# Editing a minibinder against an OmpH family outer membrane protein

Target, an OmpH family protein from Hymenobacteraceae (possibly a single domain): MLLLSLFLVSNLSQAQTPITQVHKAADKLTREMVSVLQLNEADAVQLYKYNRERFTKLATLQQQAAQLTQRQEDLKRSQLEQEYHERIFRILNAQQYVQYKRFKESRREFTQPTQVMASLGR

Starting minibinder, 85 residues: DEEEEEIEEGAEGGVFYLRKNEFLLLVQEFLNALTEFFEKYGGKYQDEANEVIEASQKVLESRDEEELEEAKEKIYKFLEKIRSA

Folding the sequences together gives this model.
């Protein structure tokens, strides 16, 4: 009886992706981007911040998704992606930007962000 | 008339914000075209492309209308150059 009641309330413990898992995924992506784009140390530090912020915002959006229409969710996602792209644009030169666009096309973190964030919450 | 001018200035936070959003769309067009050009021709004109990027990055920091118009001109000239190549 009590155990079943605790199980039914256990959805509270499943409501949030741990921030450590979010940051771990963001840092893994950043290390790969630093290598591919050949970023110097200063730009790499900024990219760690930008990717952690992007992943955190995506995780927050996913937690809010049940309370949003699909249009609202798409708009919020578009806005946070635009913010991220503007930050990236500020630190890349022309060749690095071209490499960045090619990298994005091959990575699920950019092509299927909703699915990636869902896999982190498991 | 005056009500329209006041509404535009007060409601939009300034005409510059609207120009910045249009400028960001132009920057996106430039970057897409640059990517396609570099895929076909390697790093041809990369020094000039970097000058356009630096001018555009400066506009995003300063919000200076004169710098915005200068950056737009550089973008249009570069696009014309690579589209005629």
């Amino acid at each position: 009886m009590l155990l079943l009641s605790l199980f039914l309330v256990s959805n509270l413990s499943q409501a949030q992706t741990p921030i450590t898992q979010v940051h771990k995924a963001a840092d893994k992506l950043t290390r790969e981007m630093v290598s591919v784009l050949q970023l110097n140390e200063a730009d790499a530090v900024q990219l760690y911040k930008y990717n952690r912020e992007r992943f955190t915002k995506l995780a927050t959006l996913q937690q809010q998704a049940a309370q949003l229409t699909q249009r609202q969710e798409d708009l919020k996602r578009s806005q946070l992606e635009q913010e991220y792209h503007e930050r990236i644009f500020r630190i890349l030169n022309a060749q690095q930007y071209v490499q960045y666009k090619r990298f994005k096309e091959s990575r699920r973190e950019f092509t299927q962000p909703t699915q990636v964030m869902a896999s982190l919450g498991r | 008339d005056e009500e329209e001018e006041e509404i535009e200035e007060g409601a939009e936070g300034g005409v510059f914000y609207l120009r910045k959003n249009e400028f960001l769309l132009l920057v996106q067009e430039f970057l897409n075209a640059l990517t396609e050009f570099f895929e076909k021709y390697g790093g041809k004109y990369q020094d000039e492309a970097n000058e356009v990027i630096e001018a555009s990055q400066k506009v995003l920091e300063s919000r200076d209308e004169e710098e915005l118009e200068e950056a737009k001109e550089k973008i249009y000239k570069f696009l014309e150059k690579i589209r005629s190549a």

The site ran from target Gln82 to Arg102, a helical stretch interrupted by a loop at Leu92 and Asn93. It offered hydrophobic surface at Phe89, Ala94, Tyr97 and Val98, and charges at Glu86, Arg90, Lys101 and Arg102. The binder met it with helices 1 and 2. All structures and binding effects described here were computed rather than measured.

## Design 1: p.Asp1Ser

Binder Asp1 lay in a loop and made no stable contact with the target. The predicted call for p.Asp1Ser was essentially no change in binding. Ser1 also stayed free of the target, so this terminal side chain probably mattered little. The starting design remained the running best.

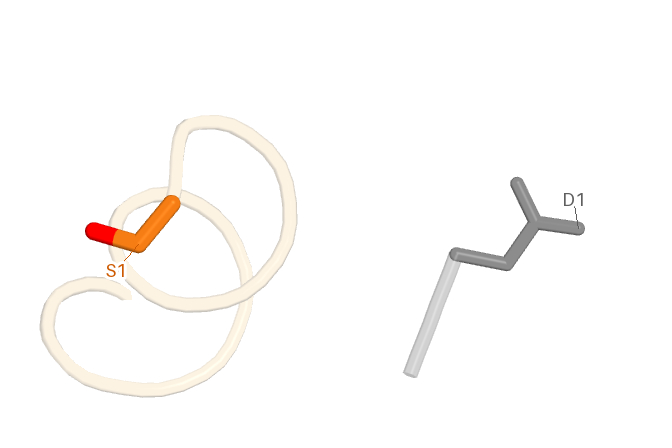
Close-up of p.Asp1Ser with the old binder laid onto the new pose, the old side chain gray and the new one orange; target residues, blue in close-ups, were too distant to draw. Dashes in these pictures mark polar contacts in a single prediction; a bond that most other predictions lack is treated as absent in the text.

## Design 2: p.Gln57Ile and p.Glu61Asn

On binder helix 2, Gln57 hydrogen-bonded to the backbone of target Phe89, Arg90 and Leu92 and rested against Phe89 and Arg90. Binder Glu61 had no lasting target contact. The computed effect of the pair on binding, judged against the running best, was a large reduction. No reliable bound arrangement emerged, and both edits were dropped. An isoleucine side chain cannot form hydrogen bonds, a plausible cause, although neither edit was tested alone.

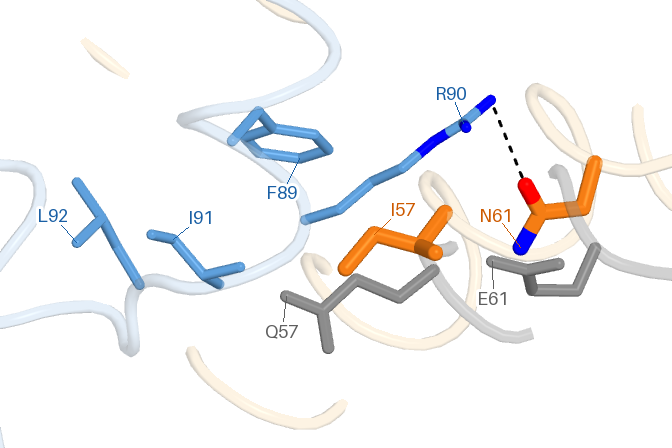
Edits p.Gln57Ile and p.Glu61Asn with target Phe89, Arg90, Ile91 and Leu92.

## Design 3: p.Leu31Phe

Leu31, on binder helix 1, lay against target Phe89 and Tyr97. The p.Leu31Phe mutant was expected to bind far less avidly than the running best. It could not be placed on the target with confidence and was discarded. The space beside the target's aromatic rings may have required leucine's particular shape.

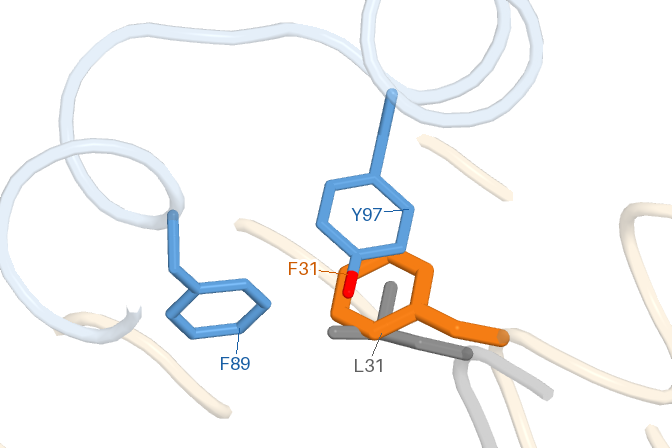
Edit p.Leu31Phe with target Phe89 and Tyr97.

## Design 4: p.Gln46His and p.Gln57Tyr

On binder helix 2, Gln46 touched and hydrogen-bonded to target Gln95, while Gln57 engaged the target backbone. The variant was annotated as strongly affinity-lowering in the prediction. No dependable complex was obtained, and neither edit was kept. A bulky tyrosine probably could not reproduce the bonding geometry of the Gln57 amide, though His46 may also have contributed.

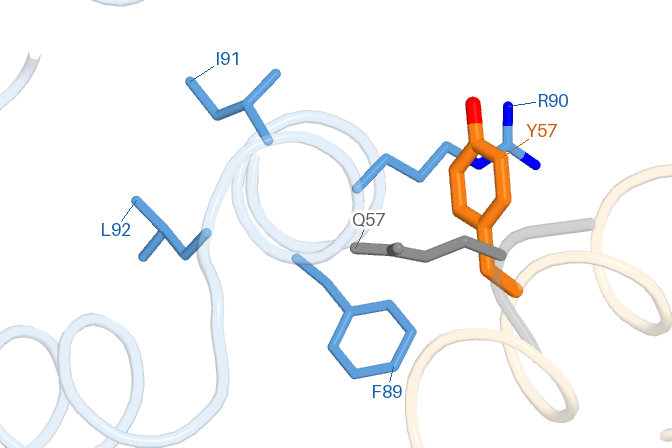
Edit p.Gln57Tyr with target Phe89, Arg90, Ile91 and Leu92.

## Design 5: p.Thr35Val

Thr35, on binder helix 1, contacted target Val98 and Lys101. The prediction for p.Thr35Val was enhanced binding, and it became the running best. Val35 retained those partners and added target Tyr97, although binder Asn32 lost its hydrogen bond to target Lys101. Replacing a hydroxyl with a methyl group likely suited the nonpolar surroundings at little change in size.

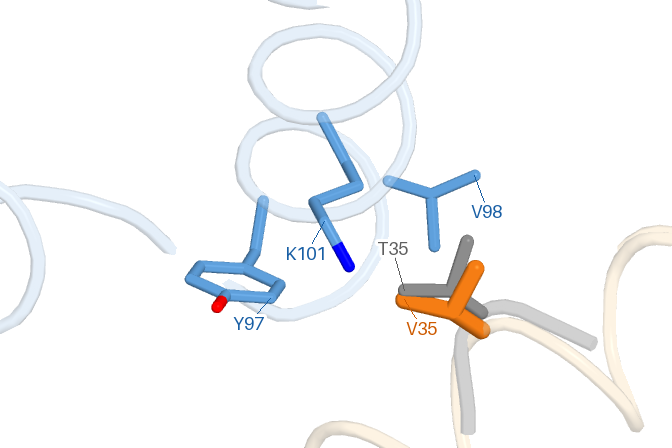
Edit p.Thr35Val with target Tyr97, Val98 and Lys101.

## Design 6: p.Leu24Tyr and p.Leu34Ile

On binder helix 1, Leu24 grazed target Glu86 and Leu34 rested on target Ala94. Against the running best, the modelled effect on binding was a reduction. Tyr24 reached target Gln82, His85 and Glu86, Ile34 stayed on target Ala94, and the binder shifted position. The wider contact may have come at the expense of the overall fit. Neither edit was retained.

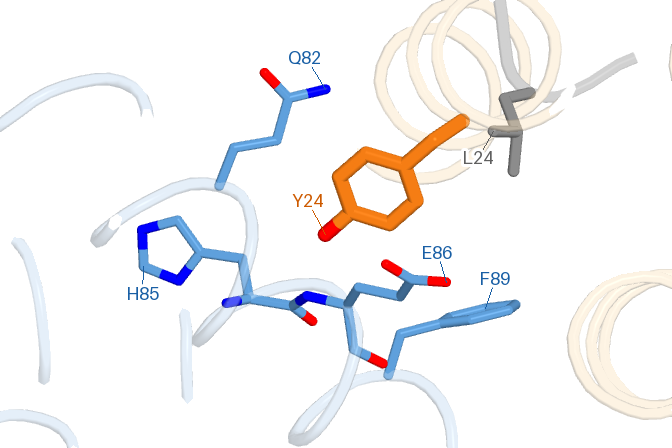
Edit p.Leu24Tyr with target Gln82, His85, Glu86 and Phe89.

## Design 7: p.Leu31Ile and p.Leu60Lys

Binder Leu31 and Leu60, the latter on helix 2, both contacted target Phe89, and Leu31 also met target Tyr97. For this variant, predicted affinity declined sharply. Its placement was uncertain, and it was set aside. Isoleucine branches closer to the backbone and lysine introduces a charge, so either could have disturbed the packing around the target ring.

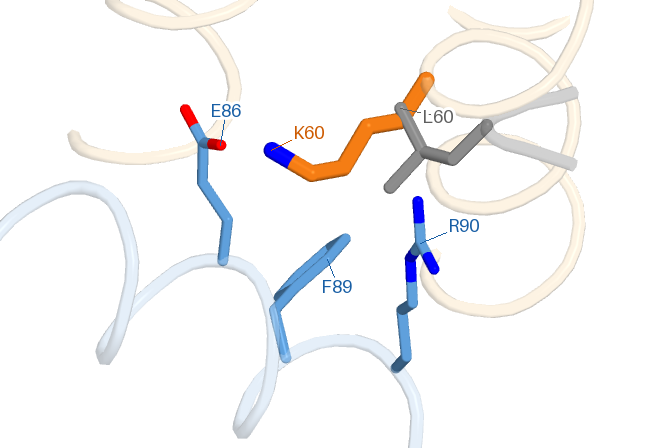
Edit p.Leu60Lys with target Glu86, Phe89 and Arg90.

## Design 8: p.Leu31Val and p.Gln57Glu

Binder Leu31 sat against target Phe89 and Tyr97, and binder Gln57 bonded to the target backbone. The double mutant was expected to bind much less avidly than the running best. It yielded no trustworthy binding mode and was dropped. Valine is shorter than leucine, and charged glutamate cannot donate hydrogen bonds to backbone carbonyls; either could explain the loss.

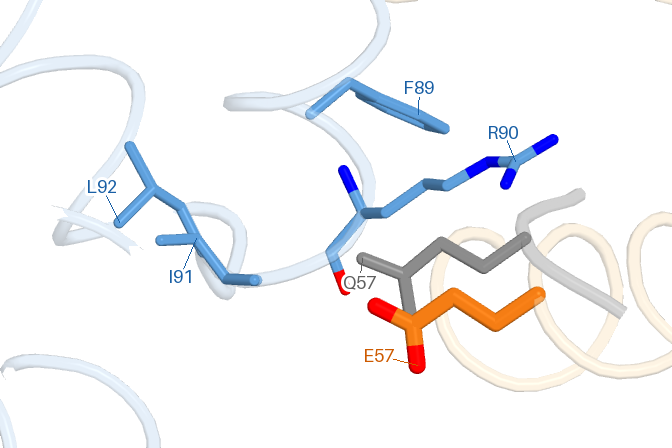
Edit p.Gln57Glu with target Phe89, Arg90, Ile91 and Leu92.

## Design 9: p.Gln28Phe and p.Leu34Phe

On binder helix 1, Gln28 only brushed target Tyr97, and Leu34 contacted target Ala94. The variant was predicted to be affinity-enhancing, and both edits joined Val35 in the running best. Phe28 lay against target His85, and Phe34 spanned target Ala94 and Val98, while binder Phe38 lost contact with Ala94. The new rings probably covered the site more fully, but their contributions were not separated.

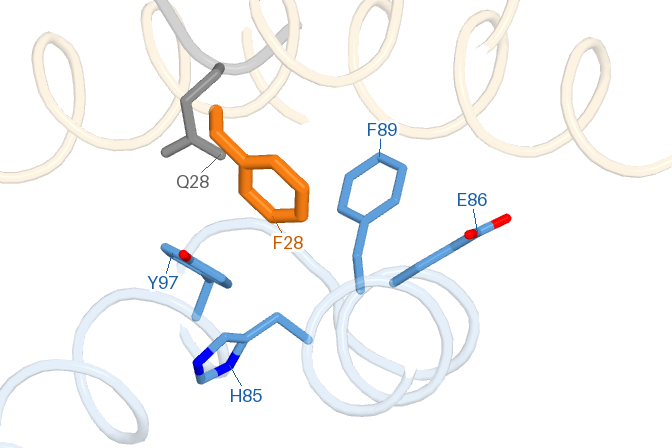
Edit p.Gln28Phe with target His85, Glu86, Phe89 and Tyr97.

## Design 10: p.Asp1Ser and p.Val27Ile

Binder Asp1 had no regular target partner, whereas Val27, on helix 1, touched target Phe89. The predicted call was enhanced binding, and both edits were carried forward. Ser1 remained unengaged, and Ile27 still met target Phe89. Because p.Asp1Ser alone had been neutral, Ile27 was the likelier cause, perhaps through a snugger fit from its extra carbon.

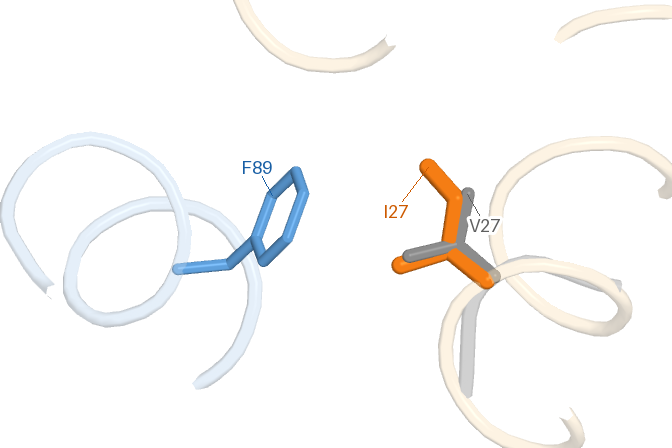
Edit p.Val27Ile with target Phe89.

## Design 11: p.Leu60Val

Binder Leu60 now lay against target Phe89 and Arg90, and its backbone hydrogen-bonded to Arg90. The computed effect of p.Leu60Val on binding, relative to the running best, was a large reduction. Val60 kept only a glancing contact with target Arg90, suggesting that it was too short to reach Phe89. Leucine was retained.

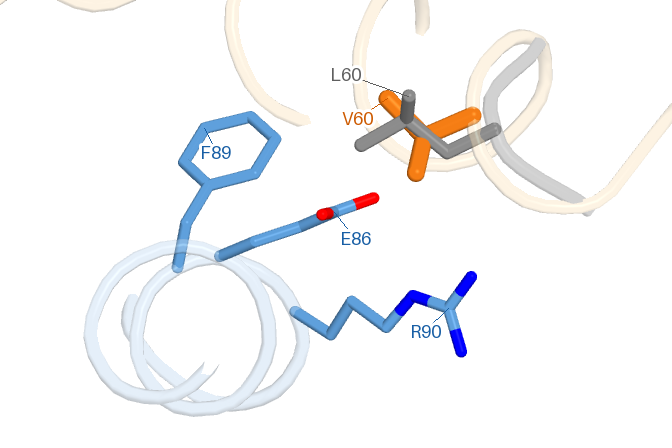
Edit p.Leu60Val with target Glu86, Phe89 and Arg90.

## Design 12: p.Leu24Gln, p.Ile53Leu and p.Gln57Ile

Binder Leu24 contacted target Glu86; on helix 2, Ile53 contacted target Phe89 and Ala94, and Gln57 held the target backbone. For the triple variant, modelled affinity declined steeply, and the running best stood.

Gln24 hydrogen-bonded to target Glu86 and Arg90 and touched Glu86 and Phe89. Leu53 met only target Asn93, and Ile57 only target Arg90. Binder Phe28 and Asn32 gained contacts, but Lys20 lost its salt bridge to target Glu86, Ser56 left target Phe89, and Leu60 lost its bond to target Arg90. The gains apparently could not offset the disrupted anchoring of helix 2.

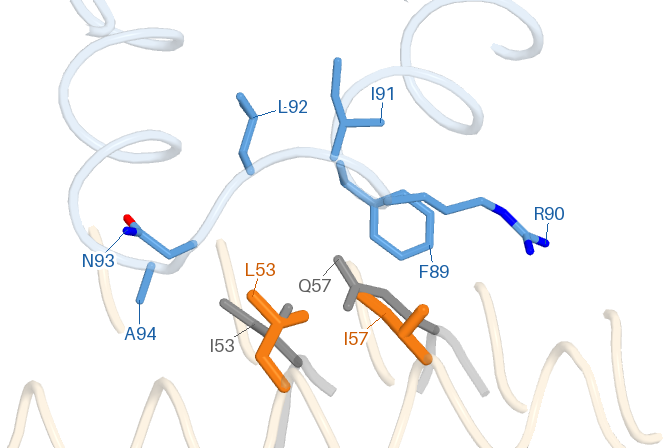
Edits p.Gln57Ile and p.Ile53Leu with target residues Phe89 through Ala94.

## Design 13: p.Ile27Val and p.Val35Thr

These edits restored starting residues at binder Ile27, which touched target Phe89, and binder Val35, which touched target Tyr97, Val98 and Lys101. The mutant was expected to bind less avidly than the running best and was not kept. Val27 still met target Phe89, but Thr35 reached only target Lys101, and binder Leu60 lost its backbone bond to target Arg90. Poorer nonpolar packing was a likely reason, consistent with designs 5 and 10.

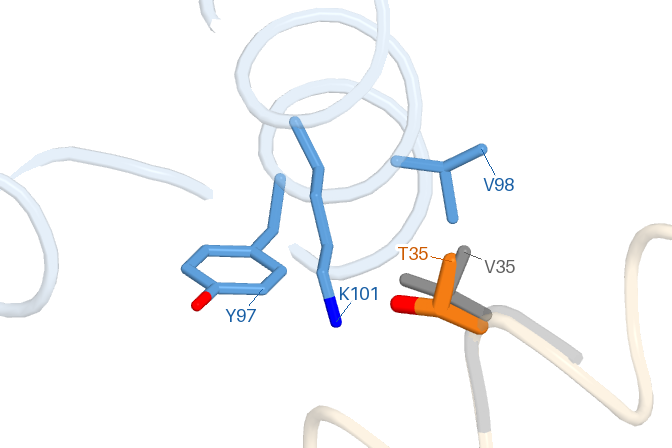
Edit p.Val35Thr with target Tyr97, Val98 and Lys101.

## Design 14: p.Leu31Met and p.Ala49Trp

Binder Leu31 contacted target Phe89 and Tyr97, while Ala49, on helix 2, skimmed target Ala94. The variant was annotated as greatly lowering predicted affinity. No convincing complex was found, and both edits were discarded. Flexible methionine may have replaced leucine poorly, or tryptophan may have crowded the interface.

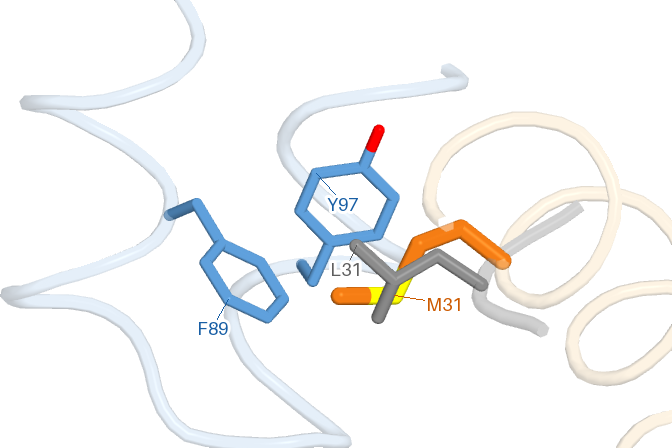
Edit p.Leu31Met with target Phe89 and Tyr97.

## Design 15: p.Asn32Asp, p.Gln46Leu and p.Glu61Arg

In the running best, Asn32 on binder helix 1 again hydrogen-bonded to target Lys101. Binder Gln46 rested on target Gln95, and binder Glu61 scarcely reached target Arg90. The prediction was enhanced binding, and all three edits were adopted. Asp32 formed a salt bridge with target Lys101, Leu46 contacted target Ala94 and Gln95, and Arg61 remained marginal. Charge pairing and added nonpolar contact were plausible reasons, though no edit was isolated.

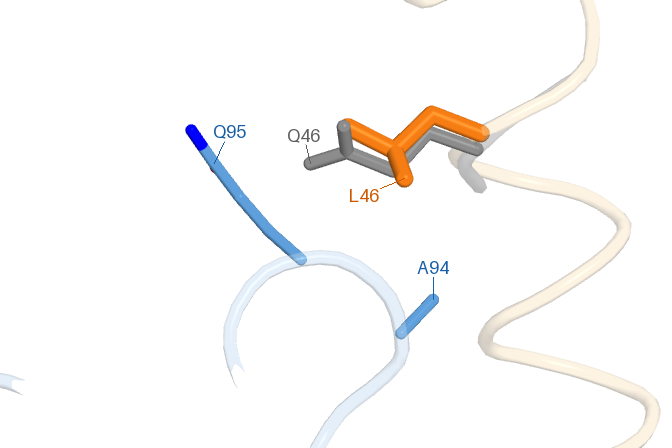
Edit p.Gln46Leu with target Ala94 and Gln95.

## Design 16: p.Glu6Ala and p.Phe38Tyr

Binder Glu6 lay in a loop without persistent target contact, and Phe38, on helix 1, touched target Val98. The computed effect on binding, judged against the running best, was about neutral. Ala6 remained free, while Tyr38 kept target Val98 and gained packing and a hydrogen bond with target Gln95. The contacts did not explain the lack of benefit. Neither edit was carried forward.

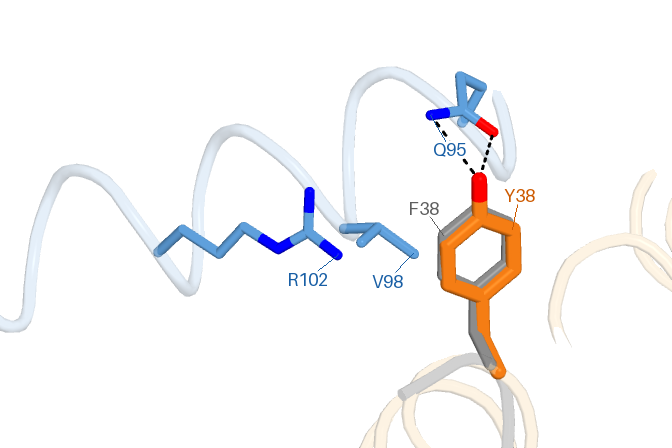
Edit p.Phe38Tyr with target Gln95, Val98 and Arg102.

## The final design

Design 15 was the overall best, with predicted binding far better than that of the start. It carried p.Asp1Ser, p.Val27Ile, p.Gln28Phe, p.Asn32Asp, p.Leu34Phe, p.Thr35Val, p.Gln46Leu and p.Glu61Arg.

Final sequence: SEEEEEIEEGAEGGVFYLRKNEFLLLIFEFLDAFVEFFEKYGGKYLDEANEVIEASQKVLRSRDEEELEEAKEKIYKFLEKIRSA

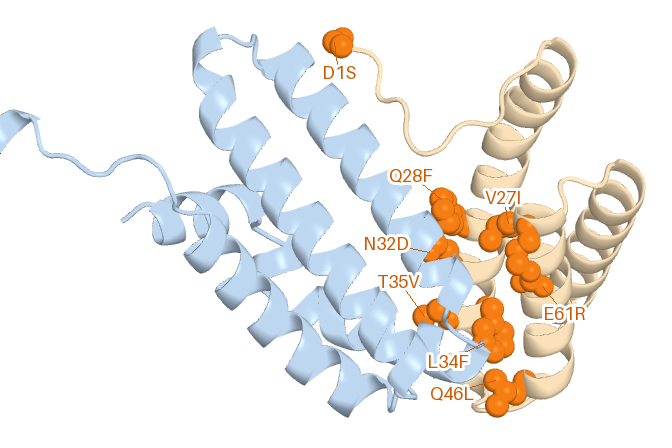
The whole final complex, with the target pale blue, the binder pale orange and side chains differing from the start as orange spheres.

## What the predictions favored

The predictions favored close, largely nonpolar packing around target Phe89, supplied by binder Ile27, Leu31, Ile53, Ser56 and Leu60. Beside this cluster, the amides of binder Gln57 and Asn50 bonded to the target backbone, the latter at Ala94.

Target Ala94, Tyr97 and Val98 suited hydrophobic partners: binder Val35, supported by a single-edit comparison, along with Phe34, Phe38 and Leu46. Binder Phe28 covered target His85. Complementary charges completed the interface, pairing binder Lys20, Asp32 and Glu39 with target Glu86, Lys101 and Arg102, respectively. Support for Phe28, Asp32, Phe34 and Leu46 came only from combined edits.

The predictions argued against phenylalanine at binder position 31, valine at 60 and polar threonine at 35. Every design that replaced Leu31, Gln57 or Leu60 fared far worse, although Gln57 was never edited alone. Designs with tyrosine or glutamine at 24 also fared worse despite new contacts. The favored approach was therefore to preserve the fit around target Phe89 and the backbone hydrogen bonds, then add nonpolar coverage and matching charges around them.